The target is a predicted nucleic acid-binding protein with a PIN domain, from Desulfallaceae.

Target sequence: MDSGAVFALLCRSDKNHAPALAGLRKLQKQRALPVLTNYLLAETHALLSARLGPDAARMWVRHNIWPVERATEEDEKRAREILLSGRGGDCTFTDAVSFAVMERLGVDTAFTFDENFARYGFNTAETV

Starting binder: SYSPQDQRALNELRDIIADVKKKVDSGKMTRDEAVDVLFDAVEELQKEADSPPALYQLLRGGIIAIDSLN

The two are predicted to dock like this:
Amino acid sequence: MDSGAVFALLCRSDKNHAPALAGLRKLQKQRALPVLTNYLLAETHALLSARLGPDAARMWVRHNIWPVERATEEDEKRAREILLSGRGGDCTFTDAVSFAVMERLGVDTAFTFDENFARYGFNTAETV
Amino acid sequence: SYSPQDQRALNELRDIIADVKKKVDSGKMTRDEAVDVLFDAVEELQKEADSPPALYQLLRGGIIAIDSLN
Repeated sequence: MDSGAVFALLCRSDKNHAPALAGLRKLQKQRALPVLTNYLLAETHALLSARLGPDAARMWVRHNIWPVERATEEDEKRAREILLSGRGGDCTFTDAVSFAVMERLGVDTAFTFDENFARYGFNTAETV
Repeated sequence: SYSPQDQRALNELRDIIADVKKKVDSGKMTRDEAVDVLFDAVEELQKEADSPPALYQLLRGGIIAIDSLN
């Protein structure tokens, strides 16, 4: 899951709201849980604060119950390699950390609307 | 947020979860049907709620409760 997908769930007027909700429904029927990184939790707070205000960002931190995978030192080293090699395209460092964590866990599917995940080689689960 | 609209939406979702859990427990509803009912409810309740993260937290709690009936 990335911060754009979380924003789409939480902002009903976002163009991706309906697809995001449909994707989450599908994951729940499959008994699959979205996993966040600790970097993603922080980035989502910053995004919500900027777009929807500090109260919305605070509510996200208060009410998030999805599992948070803590990036290891090795994940961060791998993320730097991904970012600096250009293999992640124009991805953020948070995205590169997500790629590294997904590689380590053997996760092949990302809940995202960001093309950089597909470009890196993951299946994107916006509706998959 | 603790607006009256948010509290009403959360209370309504709690009532729907309780009803759905009872139906699943009695065999009147499958898990897949229960998930659909709860997601449909969240879609409608978000139209008036100011605190969408709280609705998603409660939704997940409801699904966990249904899954505990195994």

All structures here, and all verdicts on whether a change strengthens, weakens or maintains binding, are computed rather than measured.

## Round 1

Q: Binder F39 lies against target L21, L24, R25 and Q28, binder R60 against target I65 and W66, and binder I63 against target Q28. What does F39->E/R60->I/I63->K do?

A: The combination is predicted to be very harmful, and the starting binder remains the parent sequence. No reliable bound arrangement emerges. Replacing hydrophobic side chains with charged ones may spoil the packing, but no single substitution can be blamed.

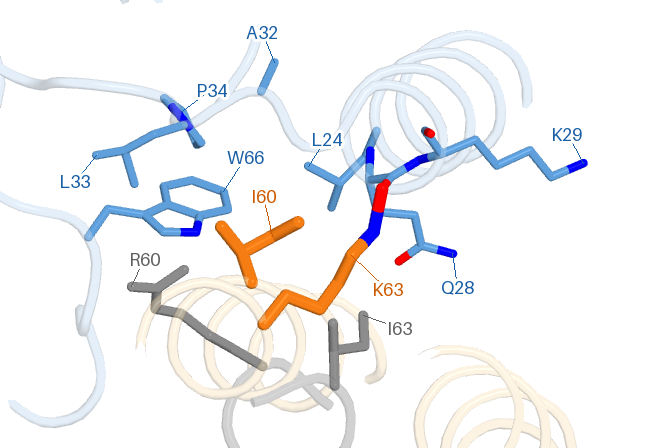
R60->I and I63->K, with old side chains gray and new ones orange, near target residues in blue, including L24, Q28 and W66. Only one of the repeated predictions is pictured each time, with dashes for its possible hydrogen bonds; the discussion ignores those that don't recur across predictions.

## Round 2

Q: Binder P52, in helix 3, touches target L10. How does P52->L fare?

A: It is predicted to be helpful and enters the parent sequence. The binder shifts, and its new leucine meets the target's L52 and A56. Binder Y56 gains target M59 and W60, and the backbone of binder A49 hydrogen-bonds to target R12, while some helix 2 contacts disappear. Leucine probably reaches a hydrophobic patch that proline cannot.

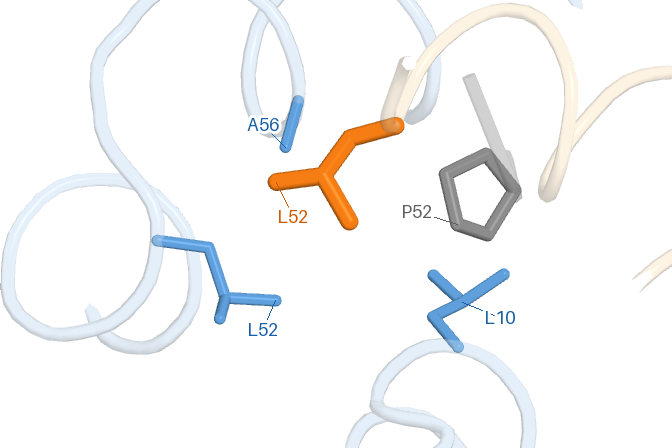
P52->L near target L10, L52 and A56, with the old binder overlaid on the new pose.

## Round 3

Q: Binder K23 has no lasting target contact, and binder Q57 grazes target M59. Binder R31 hydrogen-bonds to the target's Q28 backbone and sits against the target's own R31. What follows from K23->A/R31->Y/Q57->Y?

A: Together they are predicted to be helpful, and all are kept. Binder Y31 retains the backbone bond and contacts target K29 and R31. Binder Y57 rests against target M59 and H63, hydrogen-bonding to the latter. Relief of charge repulsion and added aromatic packing are both plausible, though their contributions cannot be separated.

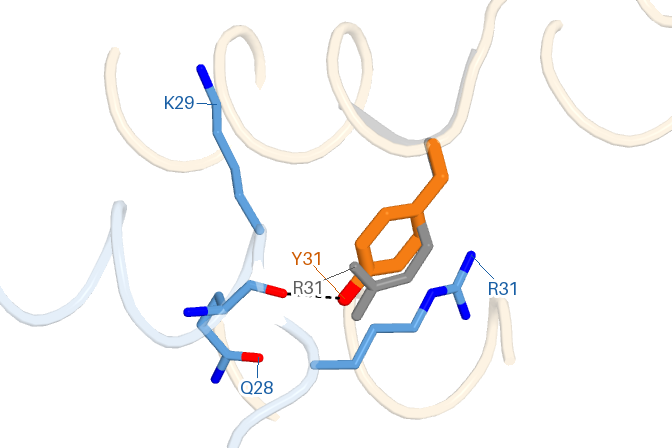
R31->Y beside target Q28, K29 and R31.

## Round 4

Q: In helix 3, binder Y56 nestles among target L10, M59, W60, H63 and I65 and hydrogen-bonds to the H63 backbone. What is the effect of Y56->T?

A: This substitution is predicted to be harmful and is dropped. Threonine only brushes target L10 and H63. It seems too short to fill the space the ring occupies or to carry its hydroxyl to the target's backbone.

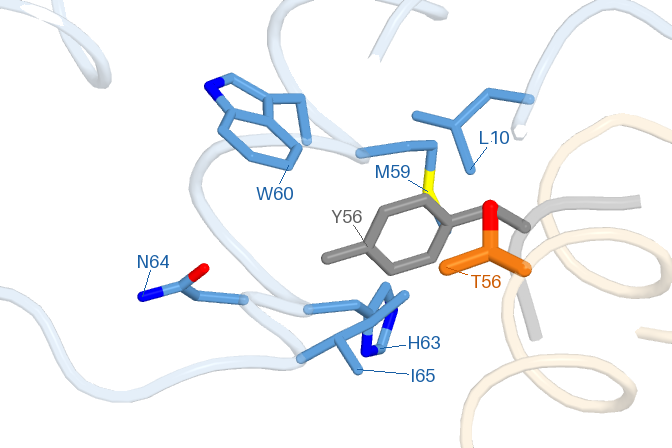
Y56->T among target L10, M59, W60, H63 and I65.

## Round 5

Q: Binder V35, in helix 2, contacts target K29. What happens with V35->L?

A: Though chemically conservative, it is predicted to be very harmful, so valine stays. Leucine touches target Q28 as well as K29, but binder Y31, Y56 and L59 lose target K29, W60 and I65, respectively. The longer side chain may nudge the binder out of its close fit.

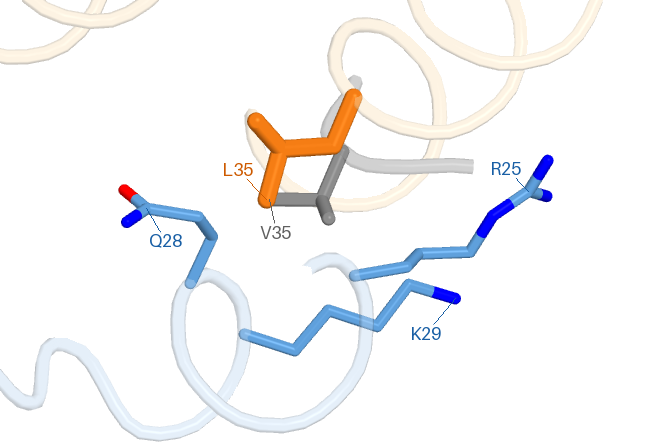
V35->L near target R25, Q28 and K29.

## Round 6

Q: Early in helix 3, binder P53 rests against target M59. How does P53->D compare with the parent sequence?

A: Aspartate is predicted to be harmful, and proline is retained. The new residue hardly reaches M59, and binder Y57 loses that methionine, although binder L55 picks up target R12. A charged carboxylate is probably a poorer partner for methionine than proline's nonpolar ring.

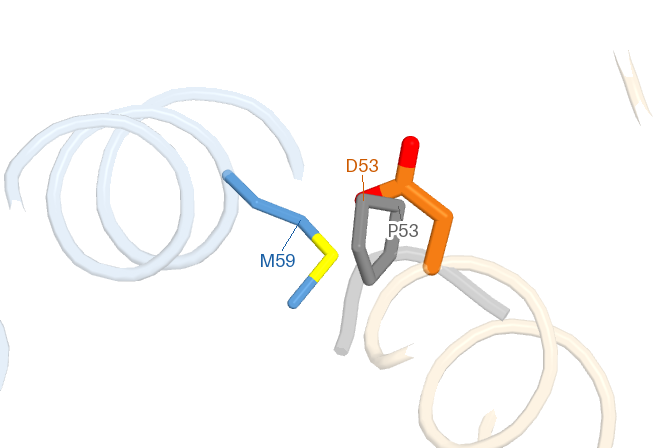
P53->D beside target M59.

## Round 7

Q: Binder R60, in helix 3, lies along target H63 and I65 and hydrogen-bonds to the target's N64 backbone. What comes of R60->Y?

A: The parent sequence stands, because the substitution is predicted to be harmful. Tyrosine contacts target I65 and W66 but gives up H63 and the backbone bond. Arginine's flexible reach and hydrogen-bond donors appear to suit this target loop better.

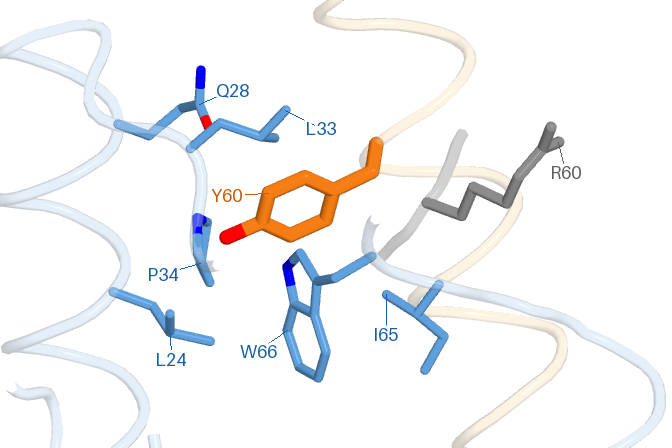
R60->Y near target L33, I65 and W66, with the old binder superimposed on the new pose.

## Round 8

Q: Binder V35 touches target K29, the backbone of binder K47 hydrogen-bonds to target R12, and binder L59 meets target L9 and I65. What does V35->M/K47->E/L59->W do?

A: The set is predicted to be very harmful and is discarded. The binder cannot be placed with confidence, leaving no contacts to interpret. Crowding at position 35 would agree with round 5, but the bulky tryptophan or the charge reversal could also be responsible.

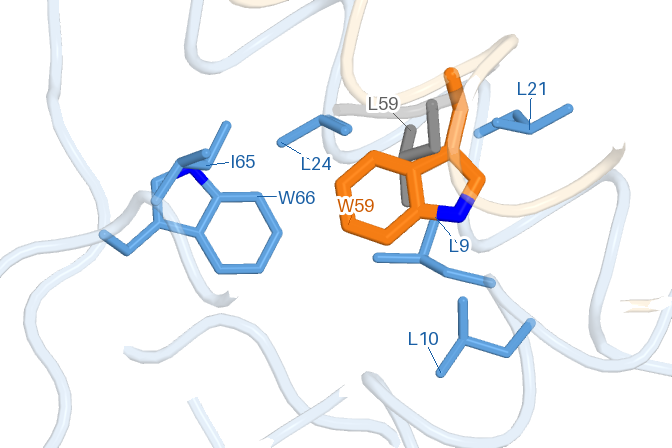
L59->W among target L9, L10, L21, L24 and I65.

## Round 9

Q: Binder Q46, in helix 2, hydrogen-bonds to target H17 and, through its backbone, to target R12. How does Q46->M turn out?

A: Methionine is predicted to be helpful and is carried forward. The backbone bond survives, while the bond to H17 goes. Binder L55 gains target R12, and binder I63 trades target Q28 for W66. A nonpolar side chain may sit more comfortably here, but the contacts do not clearly explain the gain.

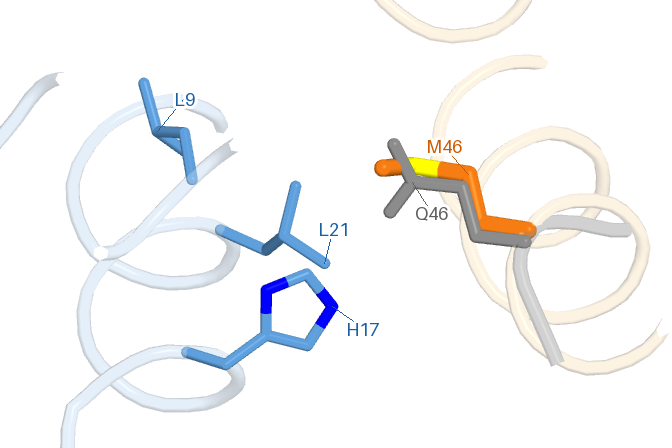
Q46->M near target L9, H17 and L21.

## Round 10

Q: From helix 2, binder F39 presses against L24, R25 and Q28 of a target helix. What is the result of F39->Y?

A: The parent sequence takes up this substitution, which is predicted to be helpful. Tyrosine keeps those contacts and adds a hydrogen bond to target Q28. The backbone of binder I63 also bonds to Q28, and binder M46 now touches target H17. The hydroxyl likely supplies a polar anchor without sacrificing ring packing.

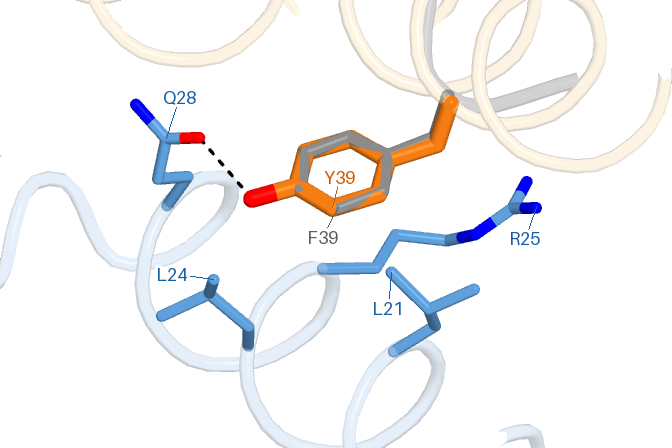
F39->Y beside target L21, L24, R25 and Q28.

## Round 11

Q: Binder R60 still engages target H63, I65 and the N64 backbone. Binder D67 skims target Q28 and L33, and the binder's terminal N70 hydrogen-bonds to target R31. What about R60->L/D67->Q/N70->W?

A: This group is predicted to be very harmful and is not kept. Leucine holds only target I65, glutamine stays marginal, and tryptophan leans on target R31 without the bond. Lost hydrogen bonds are a plausible cause, echoing round 7, though no substitution is isolated here.

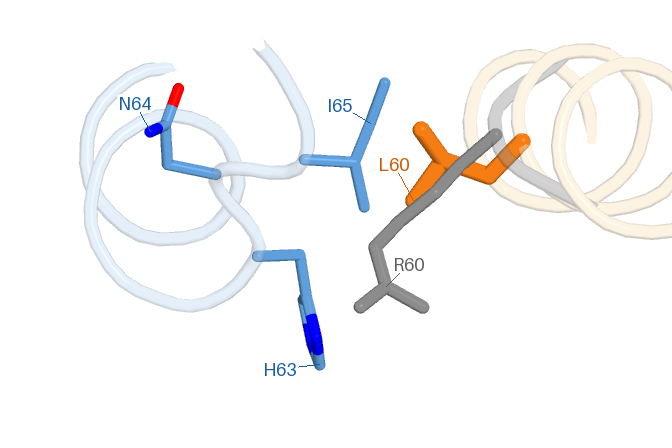
R60->L near target H63, N64 and I65.

## Round 12

Q: In helix 2, binder Y31 contacts target Q28, K29 and R31 and hydrogen-bonds to the Q28 backbone. Binder D32 grazes target K29, and binder E43 touches target L21. How does Y31->F/D32->E/E43->G fare?

A: It is predicted to be very harmful, leaving the parent sequence unchanged. No dependable complex is modelled, so the cause is uncertain. Phenylalanine lacks tyrosine's hydroxyl, while glycine removes a side chain and may loosen the helix.

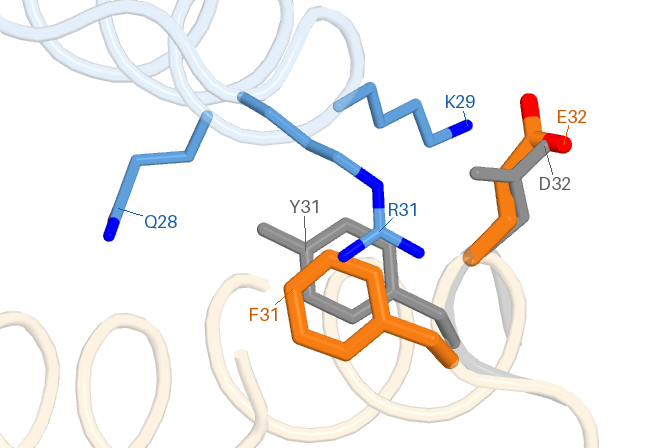
Y31->F and D32->E near target Q28, K29 and R31, with the variant overlaid on the earlier design's pose.

## Round 13

Q: Binder L55, in helix 3, leans against R12 in a target loop. What does L55->G do?

A: Glycine is predicted to be harmful, so leucine remains. The position no longer holds a consistent target contact, and the backbone bond from binder K47 to target R12 vanishes. Leucine may steady that arginine, and it also favors a helix more than glycine does.

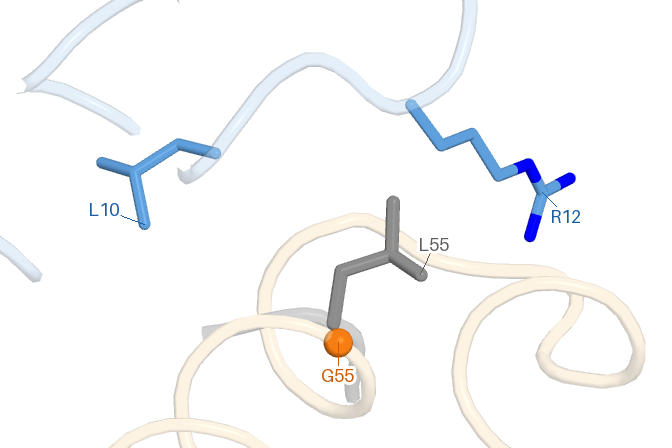
L55->G beside target L10 and R12.

## Round 14

Q: Binder I63, in helix 3, contacts target L24 and I65, and its backbone hydrogen-bonds to target Q28. What follows from I63->M?

A: The change is predicted to be very harmful and is set aside. Methionine keeps these interactions and adds packing with target Q28 and W66. However, binder L55 loses target R12, binder L59 loses target L9, and binder R60 loses its bond to target N64. The longer chain may gain local contacts at the expense of the wider fit.

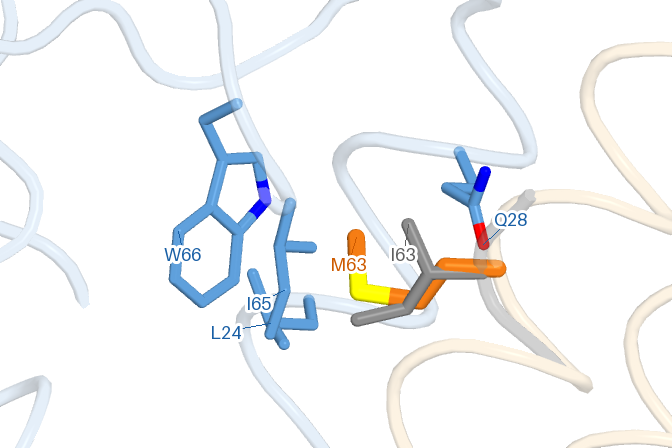
I63->M among target L24, Q28, I65 and W66.

## Round 15

Q: The binder's L52 sits against the target's L52 and A56. How does L52->V compare?

A: Valine is predicted to be harmless, with no clear advantage, and the parent sequence keeps leucine. It touches the same target residues, while binder D67 gains a hydrogen bond to target Q28. A smaller hydrophobic side chain apparently covers this patch adequately.

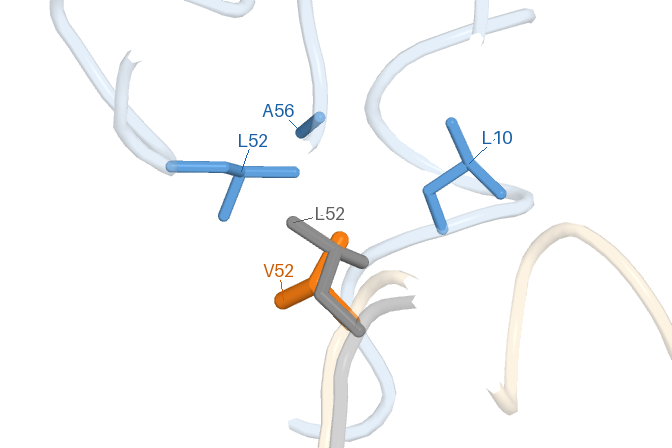
L52->V near target L10, L52 and A56.

## Round 16

Q: Binder Y31 engages target Q28, K29 and R31, binder L59 touches target L9 and I65, and binder D67 brushes target Q28 and L33. What happens with Y31->S/L59->K/D67->R?

A: None is adopted, as the combination is predicted to be very harmful and yields no trustworthy placement. Possible reasons include the missing aromatic ring, a lysine facing hydrophobic residues, and added positive charge near the target's R31.

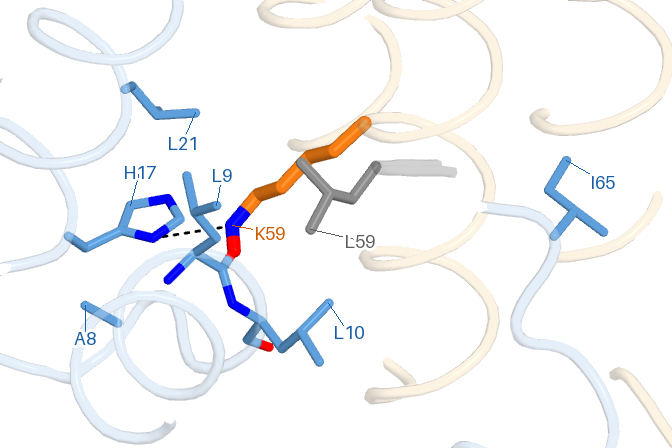
L59->K among target L9, L10, L21 and I65.

## Round 17

Q: Binder L52 still contacts target L52 and A56. What is the effect of L52->H?

A: This substitution is predicted to be harmless but no improvement, so leucine is kept. Histidine meets the same target residues, although binder L55 loses target R12. The site may be exposed enough to accept varied shapes and some polarity.

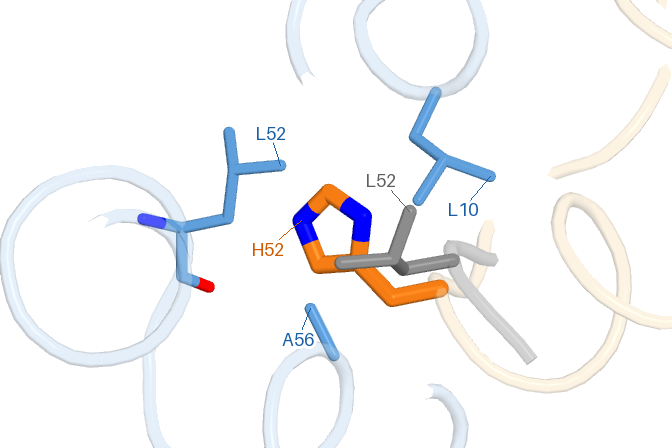
L52->H beside target L10, L52 and A56.

## The best design and its lessons

The best design carries K23->A/R31->Y/F39->Y/Q46->M/P52->L/Q57->Y. It is predicted to bind far better than the starting binder, with a confidently modelled interface.

Final binder: SYSPQDQRALNELRDIIADVKKAVDSGKMTYDEAVDVLYDAVEELMKEADSLPALYYLLRGGIIAIDSLN

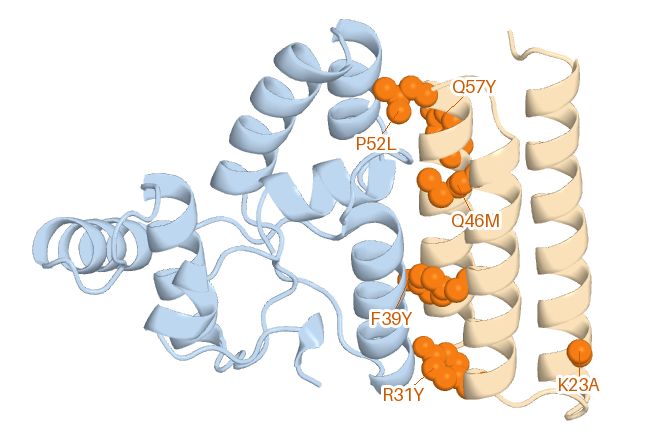
The final complex, with the target pale blue, the binder pale orange and side chains that differ from the start as orange spheres.

On binder helix 2, the predictions favor tyrosines at 31 and 39, which combine packing with hydrogen bonds to target Q28, although Y31 was never tested alone. They also favor a compact valine at 35 and methionine at 46. Binder D36 and D40, never varied, form salt bridges with the target's basic R25 and K29 patch.

On binder helix 3, they favor a large aromatic Y56 at the center, arginine at 60 to reach the target's N64 backbone, and nonpolar P53, L55 and I63. Binder Y57 and L59 also line the interface, with evidence only from grouped substitutions. Position 52 is tolerant: leucine improves on proline, and valine or histidine does about as well as leucine.

The predictions argue against shrinking binder L55 or Y56, placing aspartate at 53, or giving up R60's hydrogen bond, and, less certainly, against charges at 39, 59 or 63. They strongly disfavor the longer side chains tried at 35 and 63, where new local contacts come with losses elsewhere.